Target, a bacterial DUF427 domain-containing protein: MRSRRPPSSSELVALVQAARVHAGGRPPASRIIVPGPGQESVWDFPRPPRVESVALPVRVELGGVTIARTTRALRIVETAGAPCYYLPPDDCDLGALRRTEHWTVCEWKGAAYAYDVRAGGRTAAHGAWSYPAPLTDLGMGYERVAGWFAFYASRMDACFLGDERVRSQPGGFYGGWVTQNLTGPIKGEPGTEGW

Starting binder, a 113-residue nanobody: QVQLQESGGGLVQPGGSLRLSCAASGTTLSIFRTGWYRQAPGKERELVASIDLLGSTKYAESVEGRFTISRDNVKNTLYLQMNSLKPEDTAMYYCRDPFTESWGQGTQVTVSS

Here is the predicted structure of the unmutated complex.
Amino acid sequence: MRSRRPPSSSELVALVQAARVHAGGRPPASRIIVPGPGQESVWDFPRPPRVESVALPVRVELGGVTIARTTRALRIVETAGAPCYYLPPDDCDLGALRRTEHWTVCEWKGAAYAYDVRAGGRTAAHGAWSYPAPLTDLGMGYERVAGWFAFYASRMDACFLGDERVRSQPGGFYGGWVTQNLTGPIKGEPGTEGW
Amino acid sequence: QVQLQESGGGLVQPGGSLRLSCAASGTTLSIFRTGWYRQAPGKERELVASIDLLGSTKYAESVEGRFTISRDNVKNTLYLQMNSLKPEDTAMYYCRDPFTESWGQGTQVTVSS
Repeated sequence: MRSRRPPSSSELVALVQAARVHAGGRPPASRIIVPGPGQESVWDFPRPPRVESVALPVRVELGGVTIARTTRALRIVETAGAPCYYLPPDDCDLGALRRTEHWTVCEWKGAAYAYDVRAGGRTAAHGAWSYPAPLTDLGMGYERVAGWFAFYASRMDACFLGDERVRSQPGGFYGGWVTQNLTGPIKGEPGTEGW
Repeated sequence: QVQLQESGGGLVQPGGSLRLSCAASGTTLSIFRTGWYRQAPGKERELVASIDLLGSTKYAESVEGRFTISRDNVKNTLYLQMNSLKPEDTAMYYCRDPFTESWGQGTQVTVSS
């Protein structure tokens, strides 16, 4: 979720509460691709989103430089979306990350800062985000990614899950990483805003 | 250009009560977990109480049951109701702006006979 203009405190609370109770739309079952062996459907992901451990190494590159590399990533999966991968700050080049004044609100995880990413003479504006104090009221473990960084693959030179170079979730708004094992349709194209 | 204004401190006898206020302008105070901190002479600043976007609160063990943090989302104001005050609660009290790292001037609370 991107910040548009600063809403009042009561507007934010109401938006979060309304978004949590609003059931997302679904495509007809005939459009949902049944996953085969080794695949996972984004339509099998839950709401509220689930935190999962990631067994594969994760790597992020910008400006010809590896700016983050970890074997301890977590991912958060949510219905209709590609998973978002979170990397611990100890495994990131913090000198490459600059907090901006821009923020977004997720109805599940709370507020996140947008970060610019600078490395190797390149700057990716709002290329990363981080939740400094995720919401804990649902007991889903979102606090495990407090202060961790997630990256928009379309704004980096490359992001990798294991040996696979990932693609960005479509539409430019969502930061999920699309890997070959996912089946969709994946939210992000025009007309999918209600999913 | 975020401005935080603490108020409501004063001199009070042990067992008394005070209500602190933090009025914010230039920011929406409740977007992140916000809170009250205090600093007694010769000690480091410590978190006293915090409240998140949805109203979930946390308290330092030393004040739990005696202090209540609350927020007025319409007025963009954070409160700390302090009951059963003890001499150990004597400190300068600050609210924290989640978008800047600067501290306000604070409001002094003094609990003495």

The target site comprises a helical face from Ser9 to Arg20, a strand surface bearing Trp103, Val105, Ala111 and Tyr113, and a loop from Pro132 to Asp137. All structures are modelled, and every binding effect is a prediction drawn from them, not a measurement. Numbering is sequential along each chain, not by antibody convention. Each variant mutates the binder and is compared with the reference, the best design so far.

Variant 1 changes leucine 29 to isoleucine in CDR1 and aspartate 52 to glutamate in CDR2. Leu29 has no stable contact, and Asp52 grazes target Leu135. It would seem that the pair leaves predicted affinity higher, and both mutations are kept. Ile29 only brushes target Ser9, but Glu52 lies against target Leu135 and Thr136, hydrogen bonding to Thr136 and the Thr136–Asp137 backbone. Its longer reach may outweigh repulsion from Asp137.

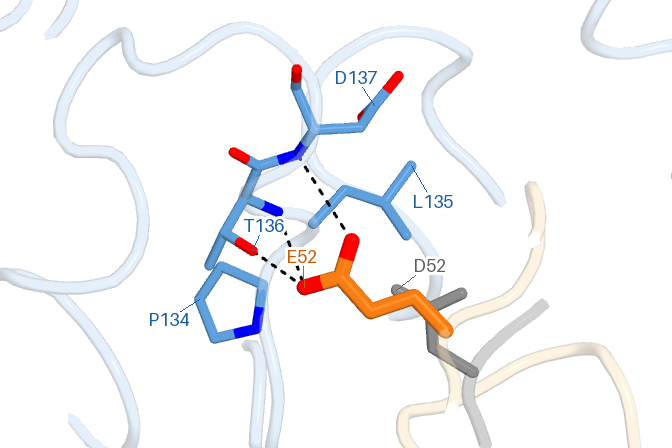
Aspartate 52 to glutamate beside target Pro134–Asp137, with the old side chain gray, the new orange and target residues blue. Here and below, any dashes link polar atoms that lie close in one sampled model; only those that persist from model to model count as bonds in the text.

Variant 2 returns glutamate 52 to aspartate at that same target loop. The predicted binding call is a loss. Asp52 still meets target Leu135 but forms no hydrogen bonds to the loop, suggesting that it is one methylene too short.

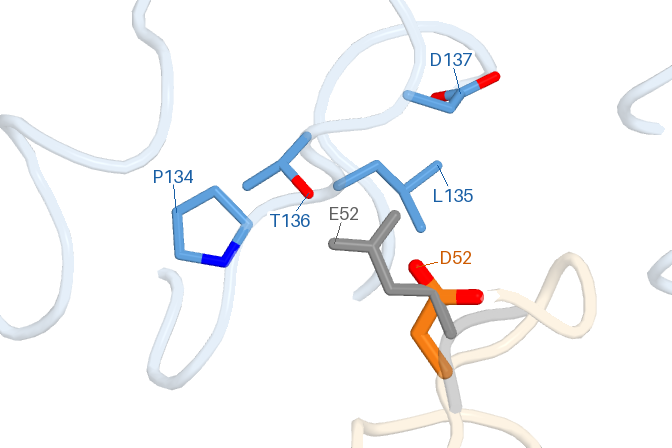
Glutamate 52 to aspartate beside target Pro134–Asp137.

Variant 3 changes leucine 54 to glutamate in CDR2 and glutamate 101 to serine in CDR3. Leu54 rests on target Val16 and Arg20, while Glu101 skims target Arg99. Predicted target engagement is greatly reduced, with no reliable binding mode. A charge against Val16 may be costly, though neither mutation is isolated.

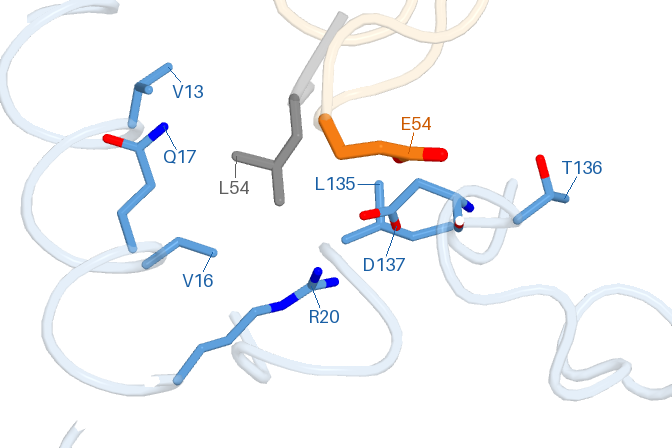
Leucine 54 to glutamate, overlaid on the reference pose near target Val16, Arg20 and Asp137.

Variant 4 changes threonine 34 to methionine in CDR1 and serine 56 to threonine in CDR2. Thr34 has no stable contact, and Ser56 touches target Asp137. The pair would seem to raise predicted affinity and joins the reference. Met34 likewise stays off the target, and Thr56 keeps the Asp137 contact. Binder Ile31, Phe32 and Leu53 gain contacts with target Ser9, Gly110 and Val13, respectively, while binder Thr28 loses Pro7 and Ser9. The benefit may therefore be an indirect reseating of the loops.

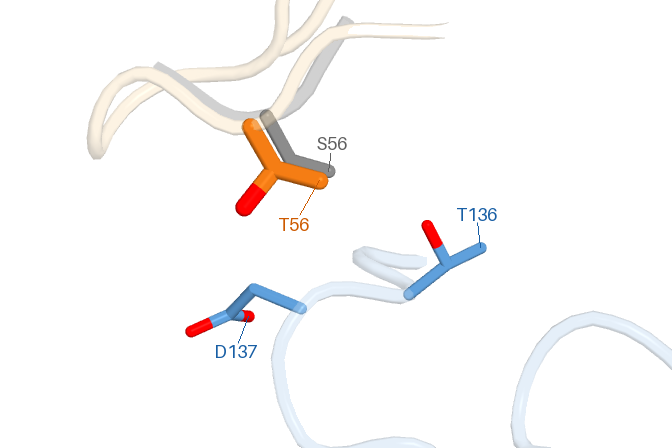
Serine 56 to threonine beside target Thr136 and Asp137.

Variant 5 changes isoleucine 29 to phenylalanine. In the current reference, Ile29 sits on target Trp103, Ala111 and Tyr113. The computed binding call is a loss. Phe29 merely brushes target Ser9, perhaps because its ring fits the strand surface poorly.

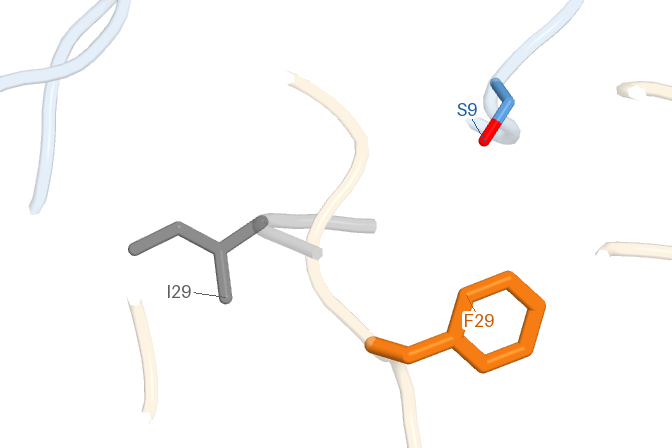
Isoleucine 29 to phenylalanine near target Ser9, with the reference overlaid on the variant pose.

Variant 6 changes glutamate 52 to aspartate in the updated reference, where Glu52 still grips target Thr136 and Asp137. Modelled engagement is greatly reduced. Asp52 retains only target Leu135, and a new hydrogen bond from binder Arg33 to target Thr136 evidently does not compensate. Reach again appears to matter.

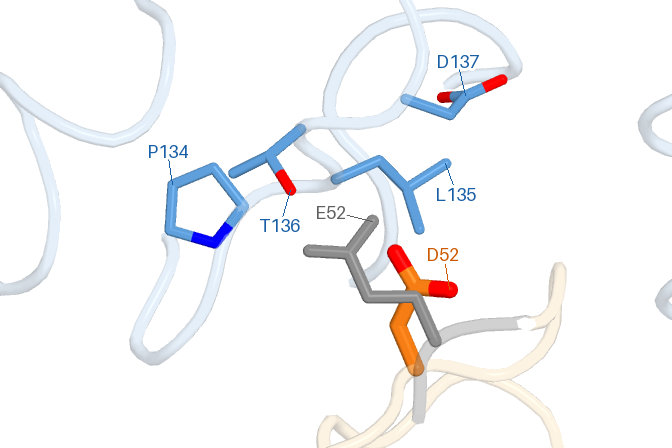
Glutamate 52 to aspartate beside target Pro134–Asp137.

Variant 7 changes isoleucine 31 to leucine and leucine 54 to isoleucine. Ile31 contacts target Ser9 and Leu12, and Leu54 contacts target Val16, Gln17 and Arg20. It would seem that the pair leaves predicted affinity far lower. No dependable complex emerges. Both swaps preserve size and hydrophobicity, so branching may matter at one or both positions.

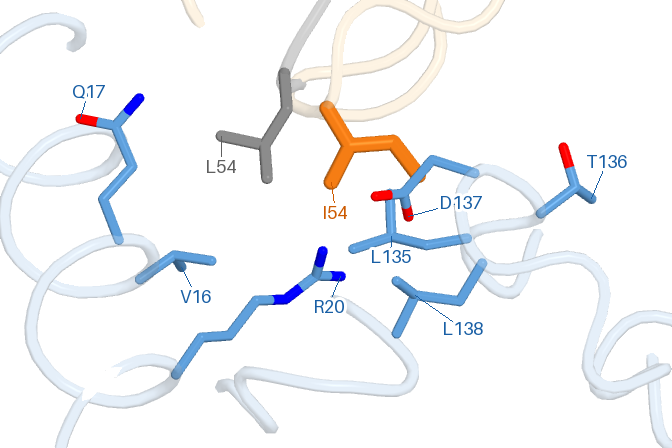
Leucine 54 to isoleucine, overlaid on the reference pose near target Val16, Gln17 and Arg20.

Variant 8 changes phenylalanine 32 to tyrosine in CDR1. Phe32 nestles among target Leu12, Val105, Gly110 and Ala111. The predicted call is a loss of binding. Tyr32 contacts target Tyr113 instead, and binder Pro98 loses target Ala133. The nonpolar pocket probably accommodates a hydroxyl poorly.

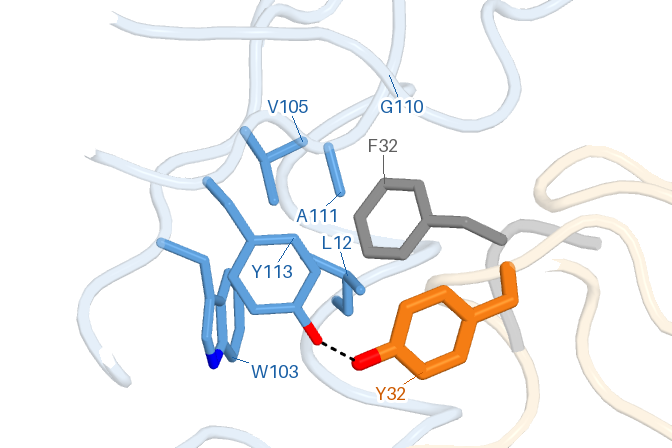
Phenylalanine 32 to tyrosine near target Leu12, Val105, Ala111 and Tyr113.

Variant 9 changes isoleucine 31, which touches target Ser9 and Leu12, to glutamate. Computed engagement is sharply reduced, and the binder cannot be placed reliably. A long, charged side chain is probably unsuitable beside Leu12.

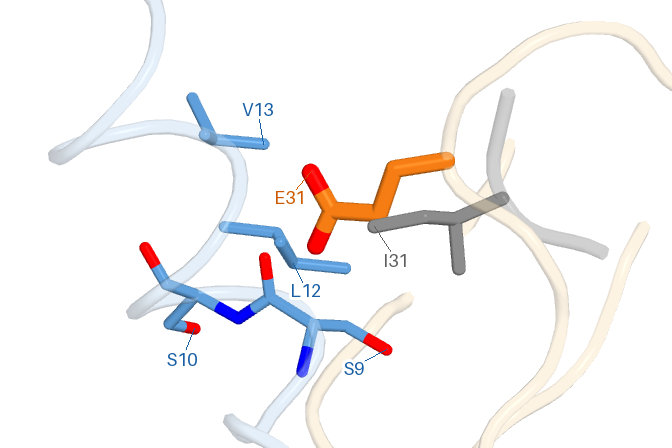
Isoleucine 31 to glutamate, overlaid on the reference pose near target Ser9, Leu12 and Val13.

Variant 10 changes threonine 28 to isoleucine in CDR1 and glutamate 52 to histidine. Thr28 touches target Ser8, and Glu52 bonds to the target loop. The pair would seem to lower predicted affinity severely, leaving no credible pose. Histidine probably cannot reproduce the carboxylate's hydrogen bonds, although Ile28 may share responsibility.

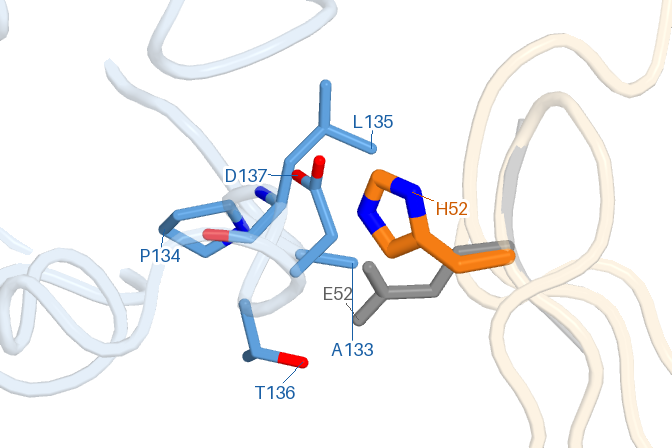
Glutamate 52 to histidine, overlaid on the reference pose near target Ala133–Asp137.

Variant 11 changes threonine 56 to tryptophan and, in CDR3, phenylalanine 99 to aspartate. Thr56 touches target Asp137. Phe99 covers target Ala111, Tyr113, Pro132 and Ala133, and its backbone hydrogen bonds to target Arg99 and Tyr113. The modelled binding call is a large loss. No trustworthy arrangement results, which could reflect bulk at 56, charge on the nonpolar patch at 99, or both.

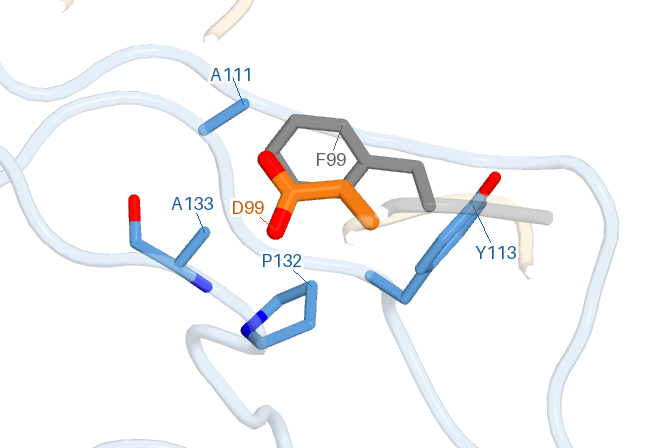
Phenylalanine 99 to aspartate, overlaid on the reference pose near target Ala111, Tyr113, Pro132 and Ala133.

Variant 12 changes leucine 54 to isoleucine and phenylalanine 99 to methionine, at the target helix and the Tyr113 patch, respectively. Predicted engagement is much reduced. Ile54 keeps target Val16 but exchanges Gln17 and Arg20 for Leu135 and Asp137. Met99 loses target Ala111, Ala133 and the hydrogen bond to Tyr113, and binder Glu52 loses its bond to the target Asp137 backbone. Either mutation could be loosening the fit.

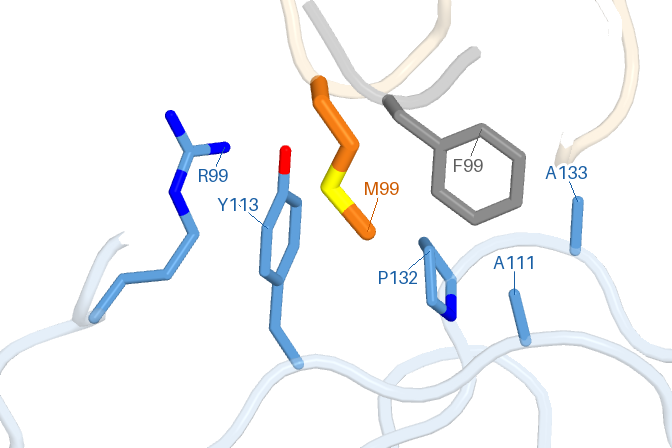
Phenylalanine 99 to methionine near target Arg99, Ala111, Tyr113, Pro132 and Ala133.

Variant 13 changes leucine 53 to tryptophan in CDR2. Leu53 lies on target Val13 and Val16. It would seem that tryptophan leaves computed affinity far lower. The binding mode becomes uncertain, plausibly because the indole is too large to fit against the helix.

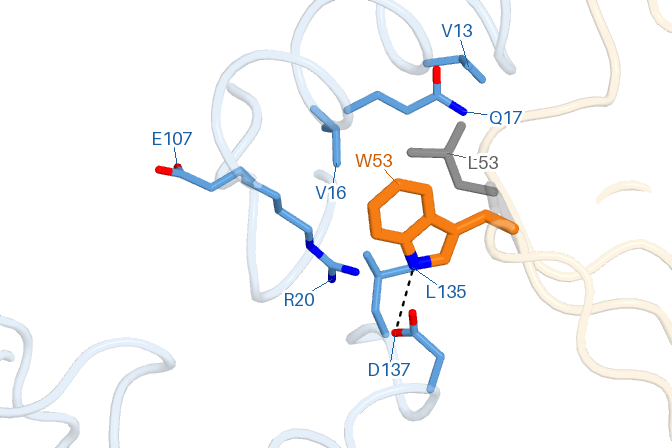
Leucine 53 to tryptophan near target Val13, Val16 and Leu135.

Variant 14 changes arginine 33 to proline in CDR1 and leucine 53 to phenylalanine. Arg33 touches target Ala133, and Leu53 meets the same helical valines. The predicted binding call is a large loss, with no well-defined complex. Proline may distort CDR1, or an aromatic ring at 53 may again be too bulky.

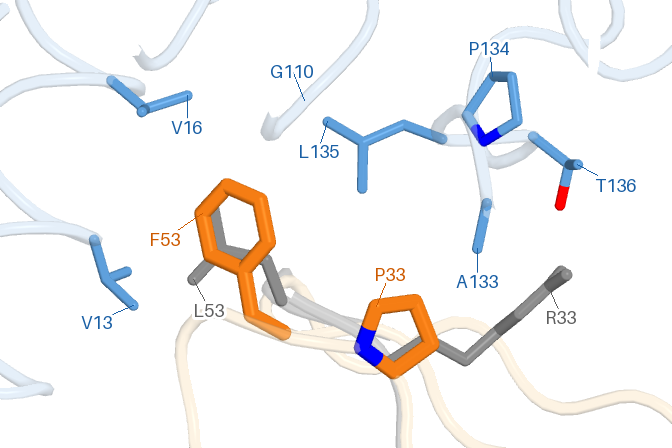
Leucine 53 to phenylalanine and arginine 33 to proline near target Val13, Val16 and Ala133–Thr136.

Variant 15 changes isoleucine 31, beside target Ser9 and Leu12, to threonine. Predicted engagement is greatly improved, and this variant becomes the reference. Thr31 gives up Leu12 but stays against Ser9 and hydrogen bonds to it, while binder Thr28 regains a bond to the target Pro7 backbone. Threonine probably suits this site because it keeps isoleucine's β-branch and adds a short, uncharged polar group.

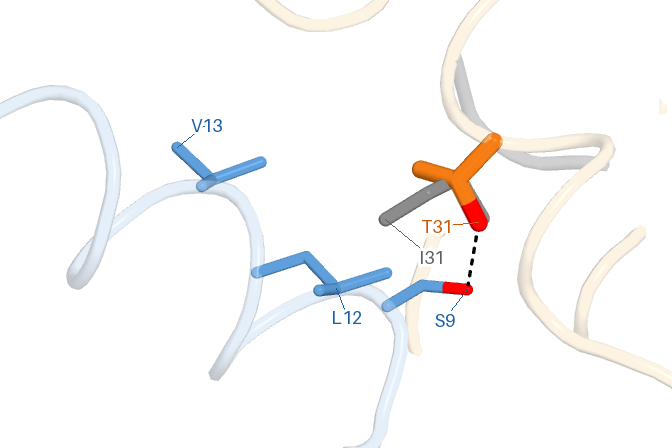
Isoleucine 31 to threonine beside target Ser9, Leu12 and Val13.

Variant 16 changes threonine 28 to isoleucine and, in CDR3, threonine 100 to leucine. Thr28 touches target Ser8 and bonds to the Pro7 backbone, while Thr100 skims target Arg99 and Tyr113. The pair would seem to leave modelled affinity much lower. Leu100 has no stable contact, and Ile28 moves onto target Pro6, Trp103, Ala111 and Tyr113. Binder Ile29 loses target Trp103, and binder Thr31 its hydrogen bond to target Ser9. CDR1 appears to slip, though neither mutation is tested alone.

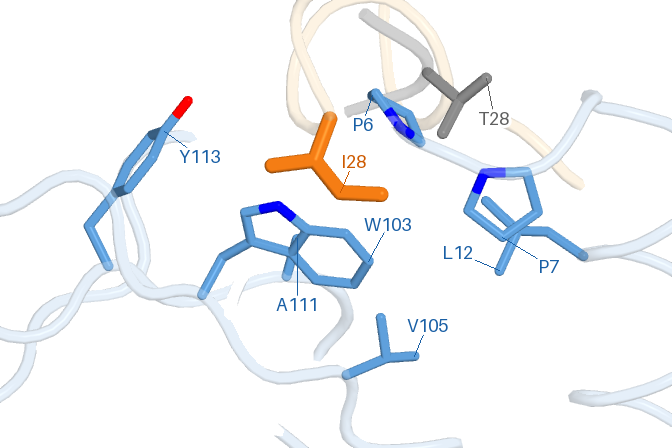
Threonine 28 to isoleucine near target Pro6, Trp103 and Tyr113, with the reference overlaid on the variant pose.

Variant 17 changes threonine 27 to isoleucine and phenylalanine 32 to leucine, both in CDR1. Thr27 grazes target Trp103, and Phe32 occupies its pocket, now including Trp103. The computed call is a large loss of binding, without a reliable pose. Leucine may underfill the pocket, but Ile27 could also contribute.

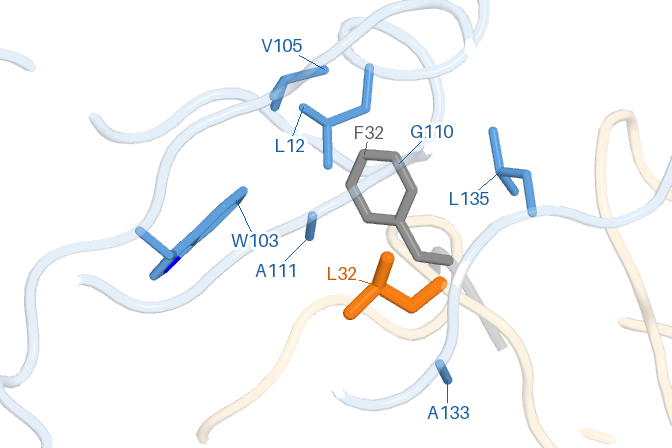
Phenylalanine 32 to leucine, overlaid on the reference pose near target Leu12, Trp103, Val105 and Ala111.

Variant 18 changes arginine 33 to glycine and threonine 56 to isoleucine. Arg33 rests on target Ala133 and bonds to the Pro134 backbone, while Thr56 touches target Asp137. Predicted engagement is severely reduced, and no convincing complex forms. Losing arginine's loop contacts or placing a hydrophobic group beside Asp137 could each be responsible.

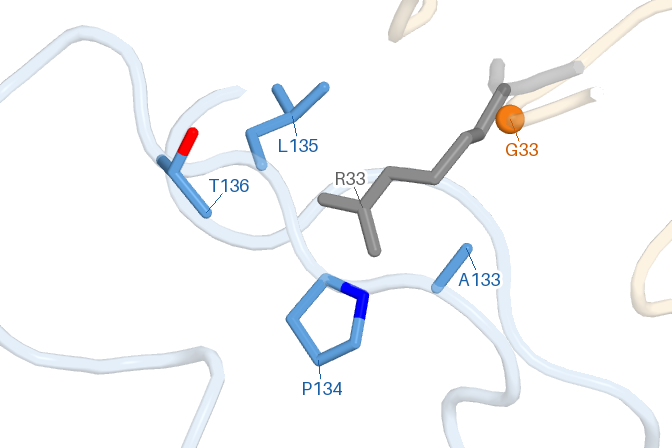
Arginine 33 to glycine beside target Ala133–Thr136.

The best design is variant 15, which carries Ile29, Thr31, Met34, Glu52 and Thr56. Its interface is modelled with confidence, and it is predicted to bind far better than the starting nanobody.

Final binder: QVQLQESGGGLVQPGGSLRLSCAASGTTISTFRMGWYRQAPGKERELVASIELLGTTKYAESVEGRFTISRDNVKNTLYLQMNSLKPEDTAMYYCRDPFTESWGQGTQVTVSS

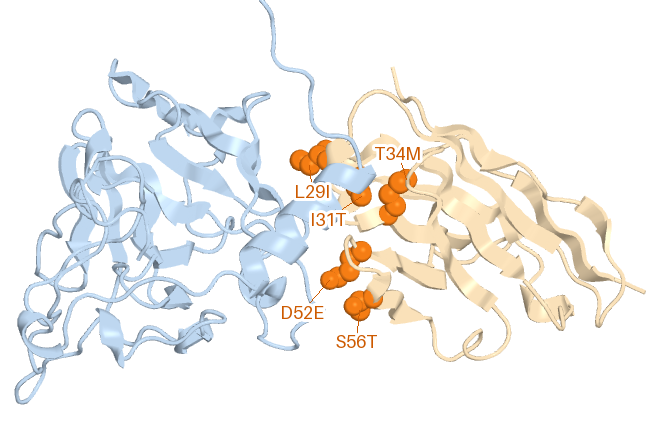
The final complex, with the target pale blue, the binder pale orange and side chains differing from the start as orange spheres.

Against this target, the predictions favor closely fitted nonpolar side chains flanked by hydrogen bonds. Single mutations support binder Ile29 on the target's Trp103–Tyr113 surface, Phe32 in the pocket by target Leu12 and Val105, and Leu53 against target Val13 and Val16. They also support small, polar Thr31 at target Ser9, and Glu52, long enough to reach the target's Thr136–Asp137 backbone. Binder Thr28, Arg33, Leu54, Thr56 and the aromatic Phe99 also carry contacts and appear worth retaining, though they are only ever changed in pairs of mutations. The predictions disfavor larger rings at 29 and 53, a ring hydroxyl at 32, a negative charge at 31 and a shorter acid at 52.